Client: The target is 3-dehydroquinate dehydratase from Bacteroidota, an enzyme of the shikimate pathway. The binder is a 75-residue miniprotein.
Target sequence: MLCRSVALQGLENIKKAIDGATLAEIRIEKSNLTIPEVKELFSYHKNLIATCRPVGISKQERKELLMSAIEGGAQWIDLEIESDFEYCSSLLAFAKEKGCKVIVSYHNYNYTPDSFLLCKVVNEARKKQADLVKIATQVNDKADNARLLCLYNQGIPIIAIGMGPLGKITRIAALELGAPFTFVSMDDNSKTAPGQLSEEQMRNILNSL
Starting binder sequence: MSEILMELIEQAEDAIDFLEDILSKMNGKNGKDDDDDFDDFEDEEEDEENIEAMEEWLRKRIKVLERILKILKRL

Co-folded model of the target and the binder:
């Protein structure tokens, strides 16, 4: 299953971008949507991931936008592993009440940590009651890819992503290794992460596997 | 597309090589001297089971990557 990553502004633009998608991730912090518009968007499509990164937006605003997405019927929310206990606990409780699943995500834009730290991240996400663990780290050498690919089969669903041009193999291998879905851009100019492949590129490769 | 395929082929080959090096080092140390006197292991039976599980786990990754690599080279 491919997840279309959407970082567009405006309710109608986003609605058009998610039409026909099996699953889509909405970068709410990039959408300029109001709280009511977020609820409307997440009622419009059945299979959406609500993501609101802590960039240029307060913790309270993010919480309100994610709560609105859950209220609208979000299939998933994304919680950063660095988030404090109160933030996580309140969003987890509301997600559980509404039947919304939880991704706990870890990002490292500079390097790929060693296997001990990566496994510690998985265990911490498990303690936060993650339904899925997402690990996305910058790949700087060939050993980084191998370490990420070894994260699968730990008794919890995982998506392990090598960011950047050197990490592309991790995106291709993810589904074969047990990831429930993987992320793709809408086209070559719409990437939401370094090294991300477009939906067309990914389908061309995966249909041959 | 051609450039992406070449990148993926190289990255798959590199990952396979790295994982095979790990397996080689594990087999070289564990397979040569099963009768060596390493009495300081707290739980030899559990350690052997963990090592075997880790090797099987690594081989599964290599097998997946080798399958992907073979297909990529035909595209």
């Amino acid at each position: 299953m491919l997840c279309r990553s959407v970082a567009l502004q405006g309710l109608e633009n986003i609605k058009k971008a998610i039409d026909g998608a099996t699953l889509a991730e909405i970068r709410i912090e990039k959408s300029n949507l109001t709280i009511p518009e977020v609820k409307e968007l997440f009622s419009y499509h059945k299979n959406l991931i609500a993501t609101c990164r802590p960039v240029g937006i307060s913790k309270q605003e993010r919480k309100e936008l994610l709560m609105s997405a859950i209220e609208g019927g979000a299939q998933w929310i994304d919680l950063e592993i660095e988030s404090d206990f109160e933030y996580c606990s309140s969003l987890l409780a509301f997600a559980k009440e509404k039947g919304c699943k939880v991704i706990v995500s870890y990002h490292n834009y500079n390097y790929t940590p060693d296997s001990f730290l990566l496994c510690k991240v998985v265990n911490e996400a498990r303690k936060k009651q993650a339904d899925l663990v997402k690990i996305a780290t910058q790949v700087n050498d060939k050993a980084d890819n191998a370490r990420l690919l070894c994260l699968y089969n730990q008794g919890i669903p995982i998506i392990a992503i090598g960011m950047g041009p050197l990490g592309k193999i991790t995106r291709i291998a993810a589904l074969e290794l047990g990831a429930p879905f993987t992320f793709v851009s809408m086209d070559d100019n719409s990437k939401t992460a370094p090294g991300q492949l477009s939906e067309e590129q990914m389908r061309n490769i995966l249909n041959s596997l | 597309m051609s450039e992406i395929l070449m990148e993926l082929i190289e990255q798959a080959e590199d990952a396979i090589d790295f994982l095979e090096d790990i397996l080689s080092k594990m087999n070289g140390k564990n397979g040569k001297d099963d009768d060596d006197d390493f009495d300081d292991f707290e739980d030899e039976e559990e350690d052997e089971e963990n090592i075997e599980a880790m090797e099987e786990w690594l081989r599964k990754r290599i097998k997946v990557l080798e399958r992907i690599l073979k297909i990529l080279k035909r595209l």
Where does it sit?

Consultant: Two binder helices lie against a patch built from three target helices and the loops beside them. On helix 1, I4, L8, A12, F18 and L19 make greasy contacts, Q11 hydrogen-bonds to the target's backbone around P165 to I169, and E7 forms a salt bridge with target K168. On helix 2, W57, R61, V64, L65, R67, I68 and I71 cover a stretch from target L149 to L209. Binder numbers stop at 75, and every target residue we name is above 100. The structures and binding effects we discuss are all computed; none has been measured.

Client: L8 packs on target K168, I169 and I172. R61 hydrogen-bonds to the backbone of target L149 and Y152 and packs on L177, while L72 only grazes I205. So if I introduce L8->I + R61->Q + L72->H, does predicted binding go down?

Consultant: Yes, it's predicted to drop, so the starting sequence stays the working design. I8 keeps only target I172, Q61 keeps the L149 backbone bond but loses the one to Y152, and H72 touches nothing steadily. The thinner greasy contact at 8 may contribute, but three mutations arrive together and none can be blamed alone.

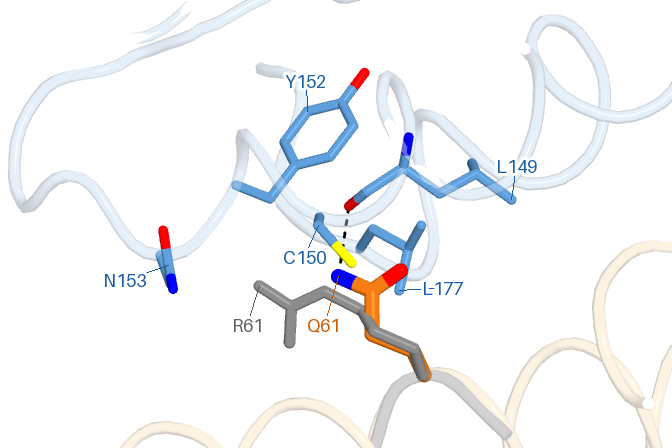
Close-up of R61->Q, with the old side chain in gray, the new one in orange and target residues L149, C150, Y152, N153 and L177 in blue. Each close-up shows one of several predicted models, with close polar atoms joined by dashes; the text follows the consensus of the predictions, so the two can differ.

Client: Next, helix 2 and the C-terminus. I68 packs on target A173 and L209, and L75 on S208. Does I68->V + L75->I reduce the binder's predicted affinity for the target?

Consultant: Yes, by a large predicted margin, and the working design is unchanged. V68 makes only weak contacts with target I169, I172, E176 and L209, while I75 keeps S208 and adds I205. Since position 75 holds its contacts, I'd suspect valine's smaller size at 68, though the pair isn't separated.

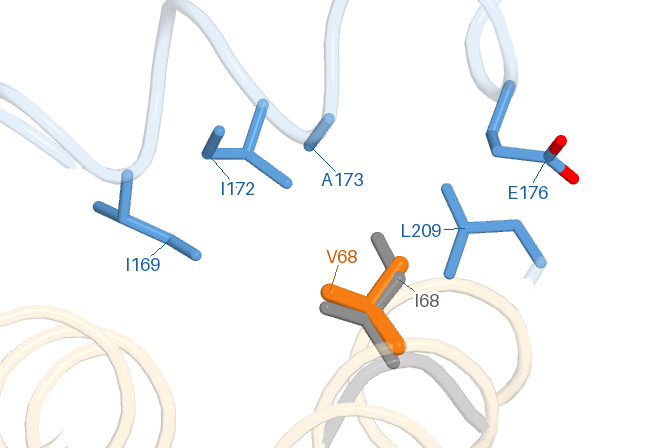
Close-up of I68->V, with target residues I169, I172, A173, E176 and L209.

Client: A12 packs on target I169 and L65 on L149. R61 has the backbone bonds and L177 contact we covered. Statement: A12->Y + R61->Y + L65->V would impair predicted recognition of the target. True?

Consultant: True, predicted recognition would be badly impaired, and the working design stands. The model settles on no reliable placement for this variant, so there are no new contacts to read. Tyrosine is far larger than alanine, so crowding at 12 is one plausible cause, but the other two mutations could share the blame.

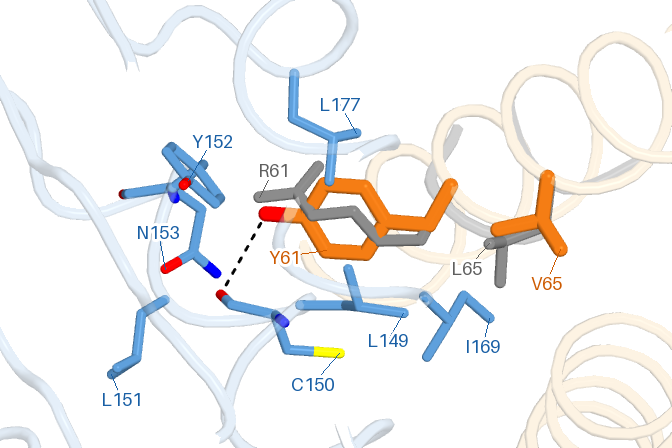
Close-up of R61->Y and L65->V, with target residues L149, C150, L151, Y152, N153, I169 and L177.

Client: R67 forms a salt bridge with target E176 and hydrogen-bonds to the backbone of L209. L5 has only a faint contact with I205. Would L5->Q + R67->Y hurt how this binder is predicted to stick to the target?

Consultant: No, likely no real effect, so the working design isn't replaced. Y67 gives up the salt bridge but still hydrogen-bonds to the L209 backbone and now packs on that residue too. Q5 has no steady contact. Perhaps the aromatic packing makes up for the lost charge pair.

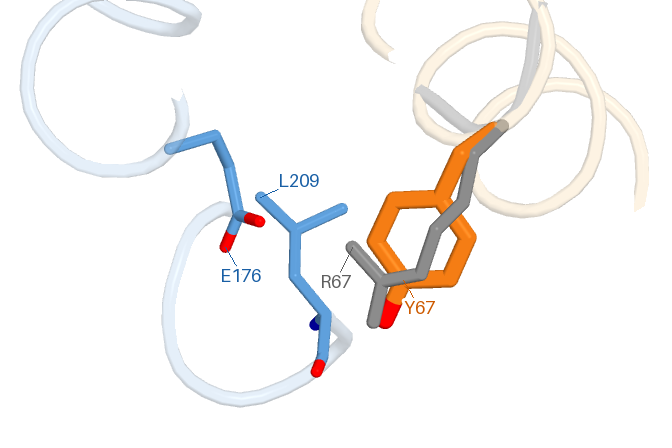
Close-up of R67->Y, with target residues E176 and L209.

Client: Now three neighbors on helix 2: V64 packs on target L177, L65 on L149, and I68 on A173 and L209. So if I introduce V64->D + L65->R + I68->E, does predicted binding go down?

Consultant: Yes, it drops a long way in the predictions, and the working design stays. No trustworthy pose emerges, so the new side chains can't be assigned contacts. The likely reason is that three charged groups replace greasy ones facing a largely greasy surface. The variant doesn't show which does the most damage.

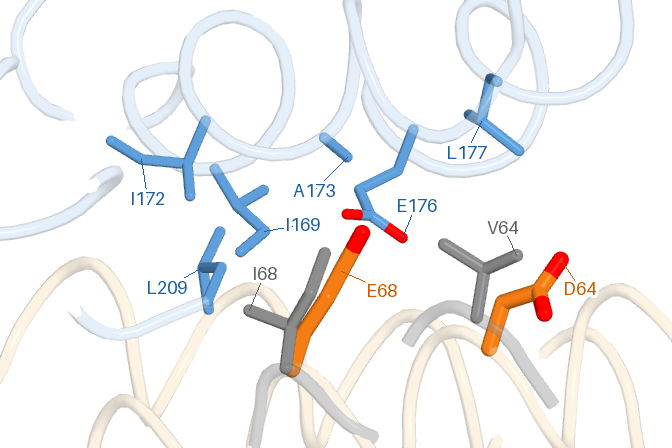
Close-up of V64->D and I68->E, the variant laid onto the earlier design's pose, with target residues I169, I172, A173, E176, L177 and L209.

Client: F18 packs on target A143 and A146. W57 packs on C150 and hydrogen-bonds to the backbone of Y152. Does F18->E + W57->L reduce the binder's predicted affinity for the target?

Consultant: No, it raises it, according to the predictions, and this variant becomes the working design. E18 still packs on target A143 and A146 and adds K142. L57 loses the C150 contact and the backbone bond, and packs on N153 instead. A negative charge near K142 is agreeable chemistry, but the contacts don't establish which mutation brings the gain.

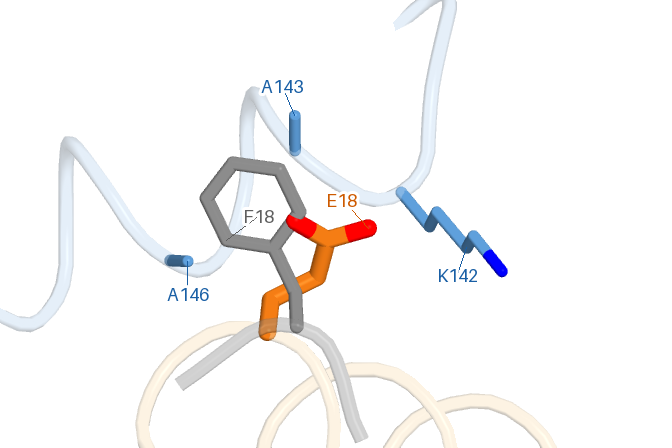
Close-up of F18->E, with target residues K142, A143 and A146.

Client: From that design, then: L8 packs on target K168, I169 and I172, L19 on A146, and I68 on A173 and L209. Statement: L8->Y + L19->V + I68->V would impair predicted recognition of the target. True?

Consultant: True, predicted recognition would be severely impaired, so we keep the working design. The predicted placement is too uncertain to give contacts. I68->V also appeared in an earlier variant that fared far worse, so lost bulk at 68 is a reasonable suspect. Tyrosine at 8, larger and more polar than leucine, is another.

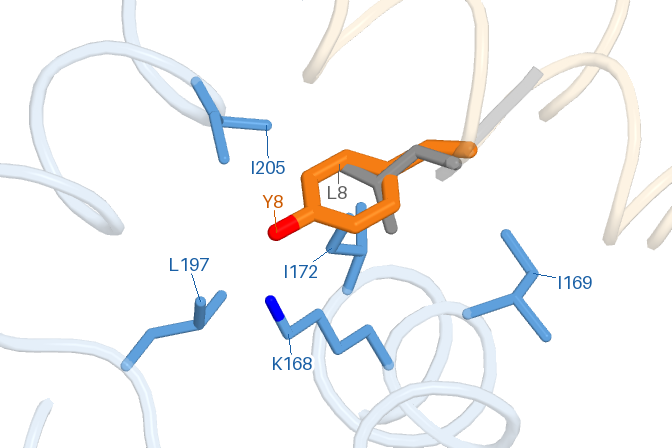
Close-up of L8->Y, with target residues K168, I169, I172, L197 and I205.

Client: I4 now makes only light contact with target K168, L197, Q201 and I205, and L57 packs on N153. Would I4->L + L57->F hurt how this binder is predicted to stick to the target?

Consultant: No, likely no real effect, and the working design carries on as it was. L4 packs more firmly on target L197 and Q201, and F57 reaches both C150 and N153. Elsewhere, M1 loses Q201, L8 loses I169, and R61 loses its bond to the Y152 backbone. Those gains and losses may simply offset each other.

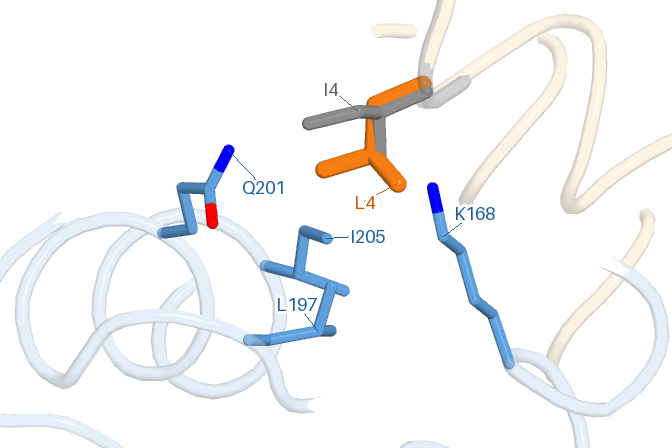
Close-up of I4->L, with target residues K168, L197, Q201 and I205.

Client: Back to L65, on target L149, and I68, on A173 and L209. So if I introduce L65->Y + I68->S, does predicted binding go down?

Consultant: Yes, with a large predicted drop, and the working design is kept. Again the model gives no dependable pose. Serine is small and polar, a poor substitute for isoleucine beside greasy target residues, which probably matters here. Tyrosine at 65 may add to the harm.

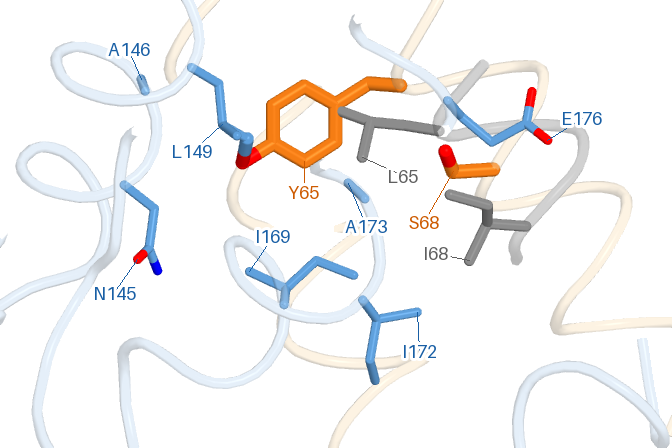
Close-up of L65->Y and I68->S, with target residues N145, A146, L149, I169, I172, A173 and E176.

Client: Q11 hydrogen-bonds to the backbone of target P165, K168 and I169, and packs on L166 and I169. L19 packs on A146. Does Q11->A + L19->Y reduce the binder's predicted affinity for the target?

Consultant: Yes, it reduces it greatly in the predictions, and the working design remains. The pose is unreliable, so there are no new contacts to describe. Alanine's side chain can't hydrogen-bond, so losing Q11's bonds is a likely cost, though L19->Y is not ruled out.

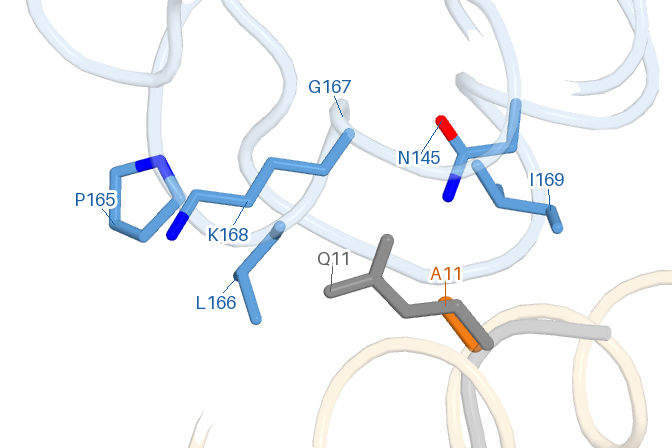
Close-up of Q11->A, with target residues N145, P165, L166, G167, K168 and I169.

Client: E44 touches nothing steadily. R61 hydrogen-bonds to the backbone of target L149, C150 and Y152 and packs on C150 and L177. I71 packs on S208 and L209. Statement: E44->Q + R61->I + I71->V would impair predicted recognition of the target. True?

Consultant: Not true; predicted recognition would improve, and this variant becomes the working design. I61 gives up the hydrogen bonds but packs on target L149, C150 and L177. V71 keeps both its contacts, and Q44 still has none. Isoleucine probably suits that greasy pocket better than a charged arginine, though the three mutations weren't tested apart.

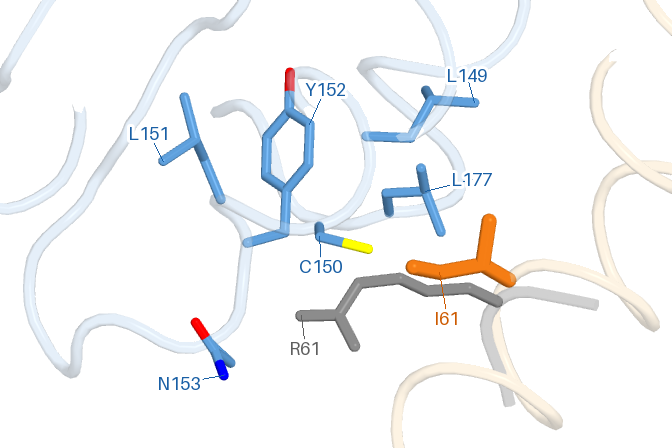
Close-up of R61->I, with target residues L149, C150, L151, Y152, N153 and L177.

Client: In this new design, A12 packs on target I169, L57 on C150 and N153, and V64 on E176 and L177. Would A12->E + L57->V + V64->A hurt how this binder is predicted to stick to the target?

Consultant: Yes, it's predicted to hurt a great deal, and the working design holds its place. E12 still packs on target I169, V57 keeps only N153, and A64 merely brushes E176 and L177. I4 and L8 also lose contacts. Shrinking two greasy side chains on helix 2 likely weakens the packing, but a charge at 12 may matter as well.

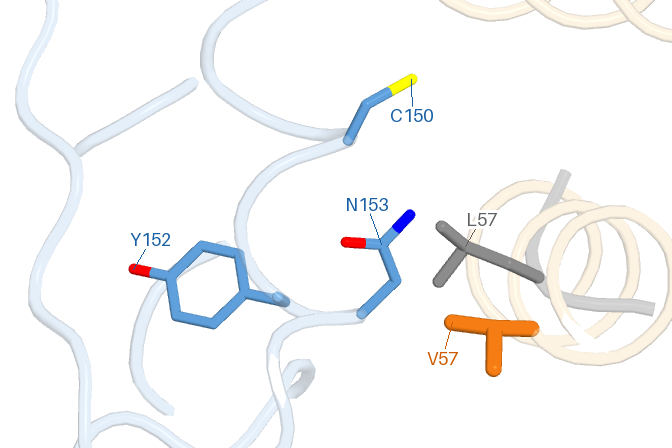
Close-up of L57->V, with target residues C150, Y152 and N153.

Client: V64 packs on target E176 and L177, and V71 on S208 and L209. So if I introduce V64->R + V71->F, does predicted binding go down?

Consultant: Yes, it's predicted to drop, and the working design doesn't change. The new side chains look well placed: R64 keeps both contacts and adds a hydrogen bond to the E176 backbone, and F71 keeps its two. However, L57 and I61 both lose target C150, and I4 loses L197. The larger side chains may disturb the fit elsewhere, but the contacts don't settle it.

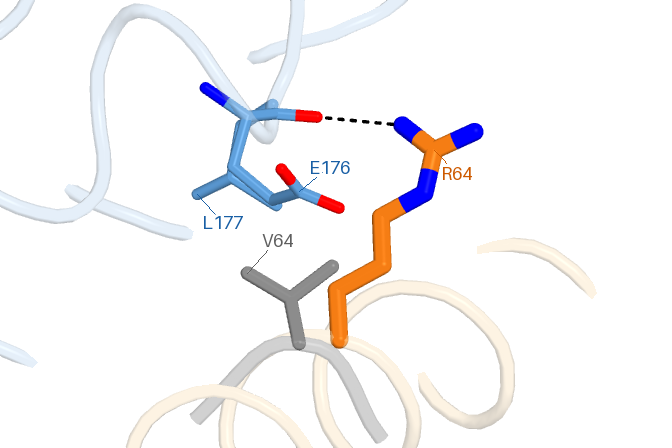
Close-up of V64->R, with target residues E176 and L177.

Client: D43 has no steady contact, and L75 packs on target I205 and S208. Does D43->G + L75->M reduce the binder's predicted affinity for the target?

Consultant: No, it leaves it about as it is in the predictions, so the working design stays. M75 packs on the same two target residues, and G43 touches nothing steadily. Methionine is greasy and similar in size to leucine, which would explain the easy swap.

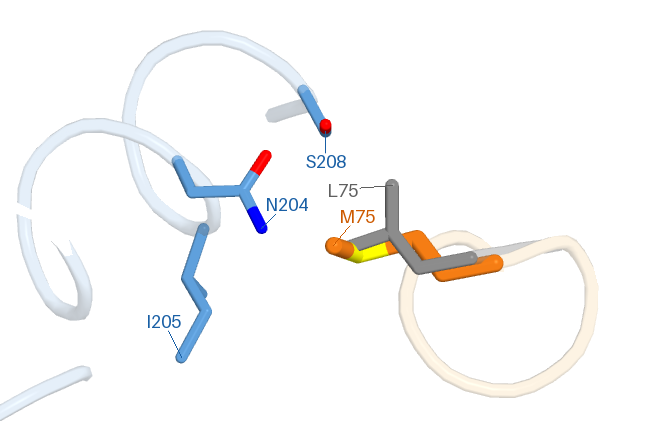
Close-up of L75->M, with target residues N204, I205 and S208.

Client: S2, E42 and D43 all lack steady target contacts. Statement: S2->N + E42->F + D43->G would impair predicted recognition of the target. True?

Consultant: Not true; predicted recognition stays steady, and the working design isn't displaced. F42 and G43 graze target S115, and G43 also grazes F116. Nearby, F41 packs on R147 and its backbone hydrogen-bonds to S115, but I61 loses L177. These new edge contacts may be too slight to outweigh that loss.

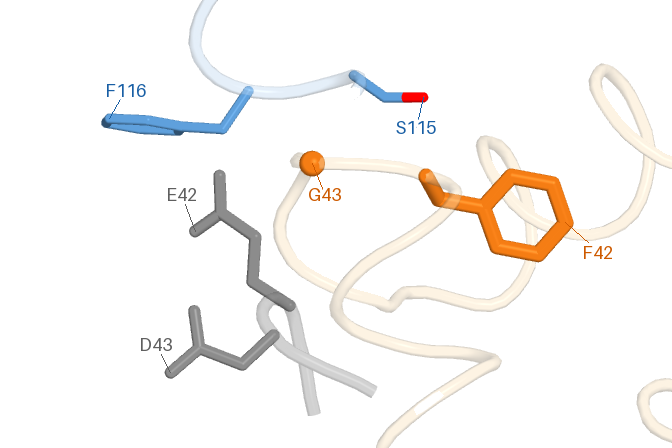
Close-up of E42->F and D43->G, the old binder laid onto the new pose, with target residues S115 and F116.

Client: E18 packs on target K142 and A143, and L75 on I205 and S208. Would E18->F + L75->M hurt how this binder is predicted to stick to the target?

Consultant: No, likely no real effect, and the working design stays. F18 trades target K142 for A146, M75 keeps both its contacts, and I61 loses L177. Position 18 seems to accept either a charged or an aromatic side chain, perhaps because each finds something to pack on.

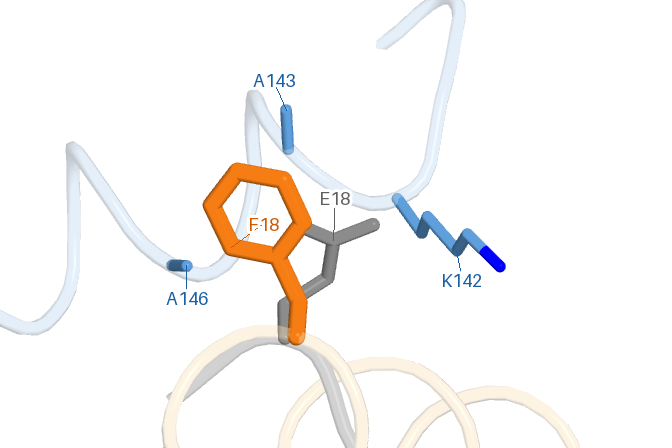
Close-up of E18->F, with target residues K142, A143 and A146.

Client: Which sequence comes out on top overall?

Consultant: The working design that took in F18->E + W57->L and then E44->Q + R61->I + I71->V. It's predicted to bind better than the starting sequence.
Best predicted sequence: MSEILMELIEQAEDAIDELEDILSKMNGKNGKDDDDDFDDFEDQEEDEENIEAMEELLRKIIKVLERILKVLKRL

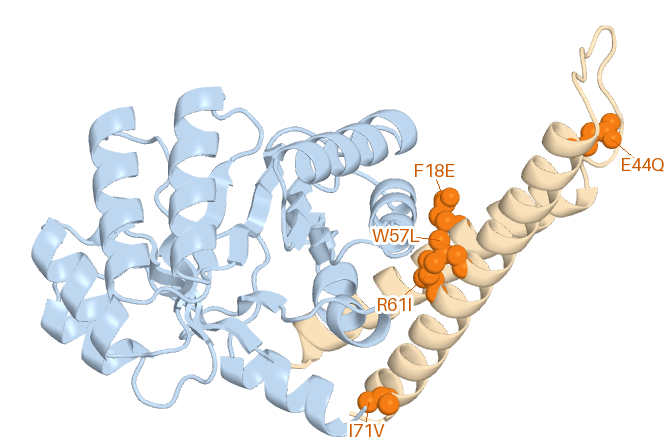
The whole final complex, with the target in pale blue, the binder in pale orange and the side chains that differ from the start as orange spheres.

Client: So what does this target want from a binder?

Consultant: The predictions favor a greasy ridge on helix 2. Keep isoleucine at 68, against target I172, A173 and L209: valine, serine and glutamate there all sat in variants that fared far worse. Keep leucine at 65 and valine at 64 too, since no replacement tried at either came out well. At 61, the predictions favor isoleucine over arginine, while glutamine and tyrosine appeared only in losing variants.

On helix 1, keep Q11 for its bonds to the target's backbone, leucine at 8 and 19, and a small alanine at 12. The evidence for all of these comes from combined mutations, so treat each as a strong hint, not proof.

Other positions look more forgiving. Glutamate or phenylalanine serves at 18, leucine or phenylalanine at 57, leucine or methionine at 75, and tyrosine can replace R67. The salt bridge from E7 to target K168 was never tested, so I'd leave it alone.

Avoid putting charge or small polar groups into the ridge at 64, 65 and 68, or trimming its greasy side chains. And don't expect much from residues 42 to 44, where new contacts at the edge brought no predicted gain.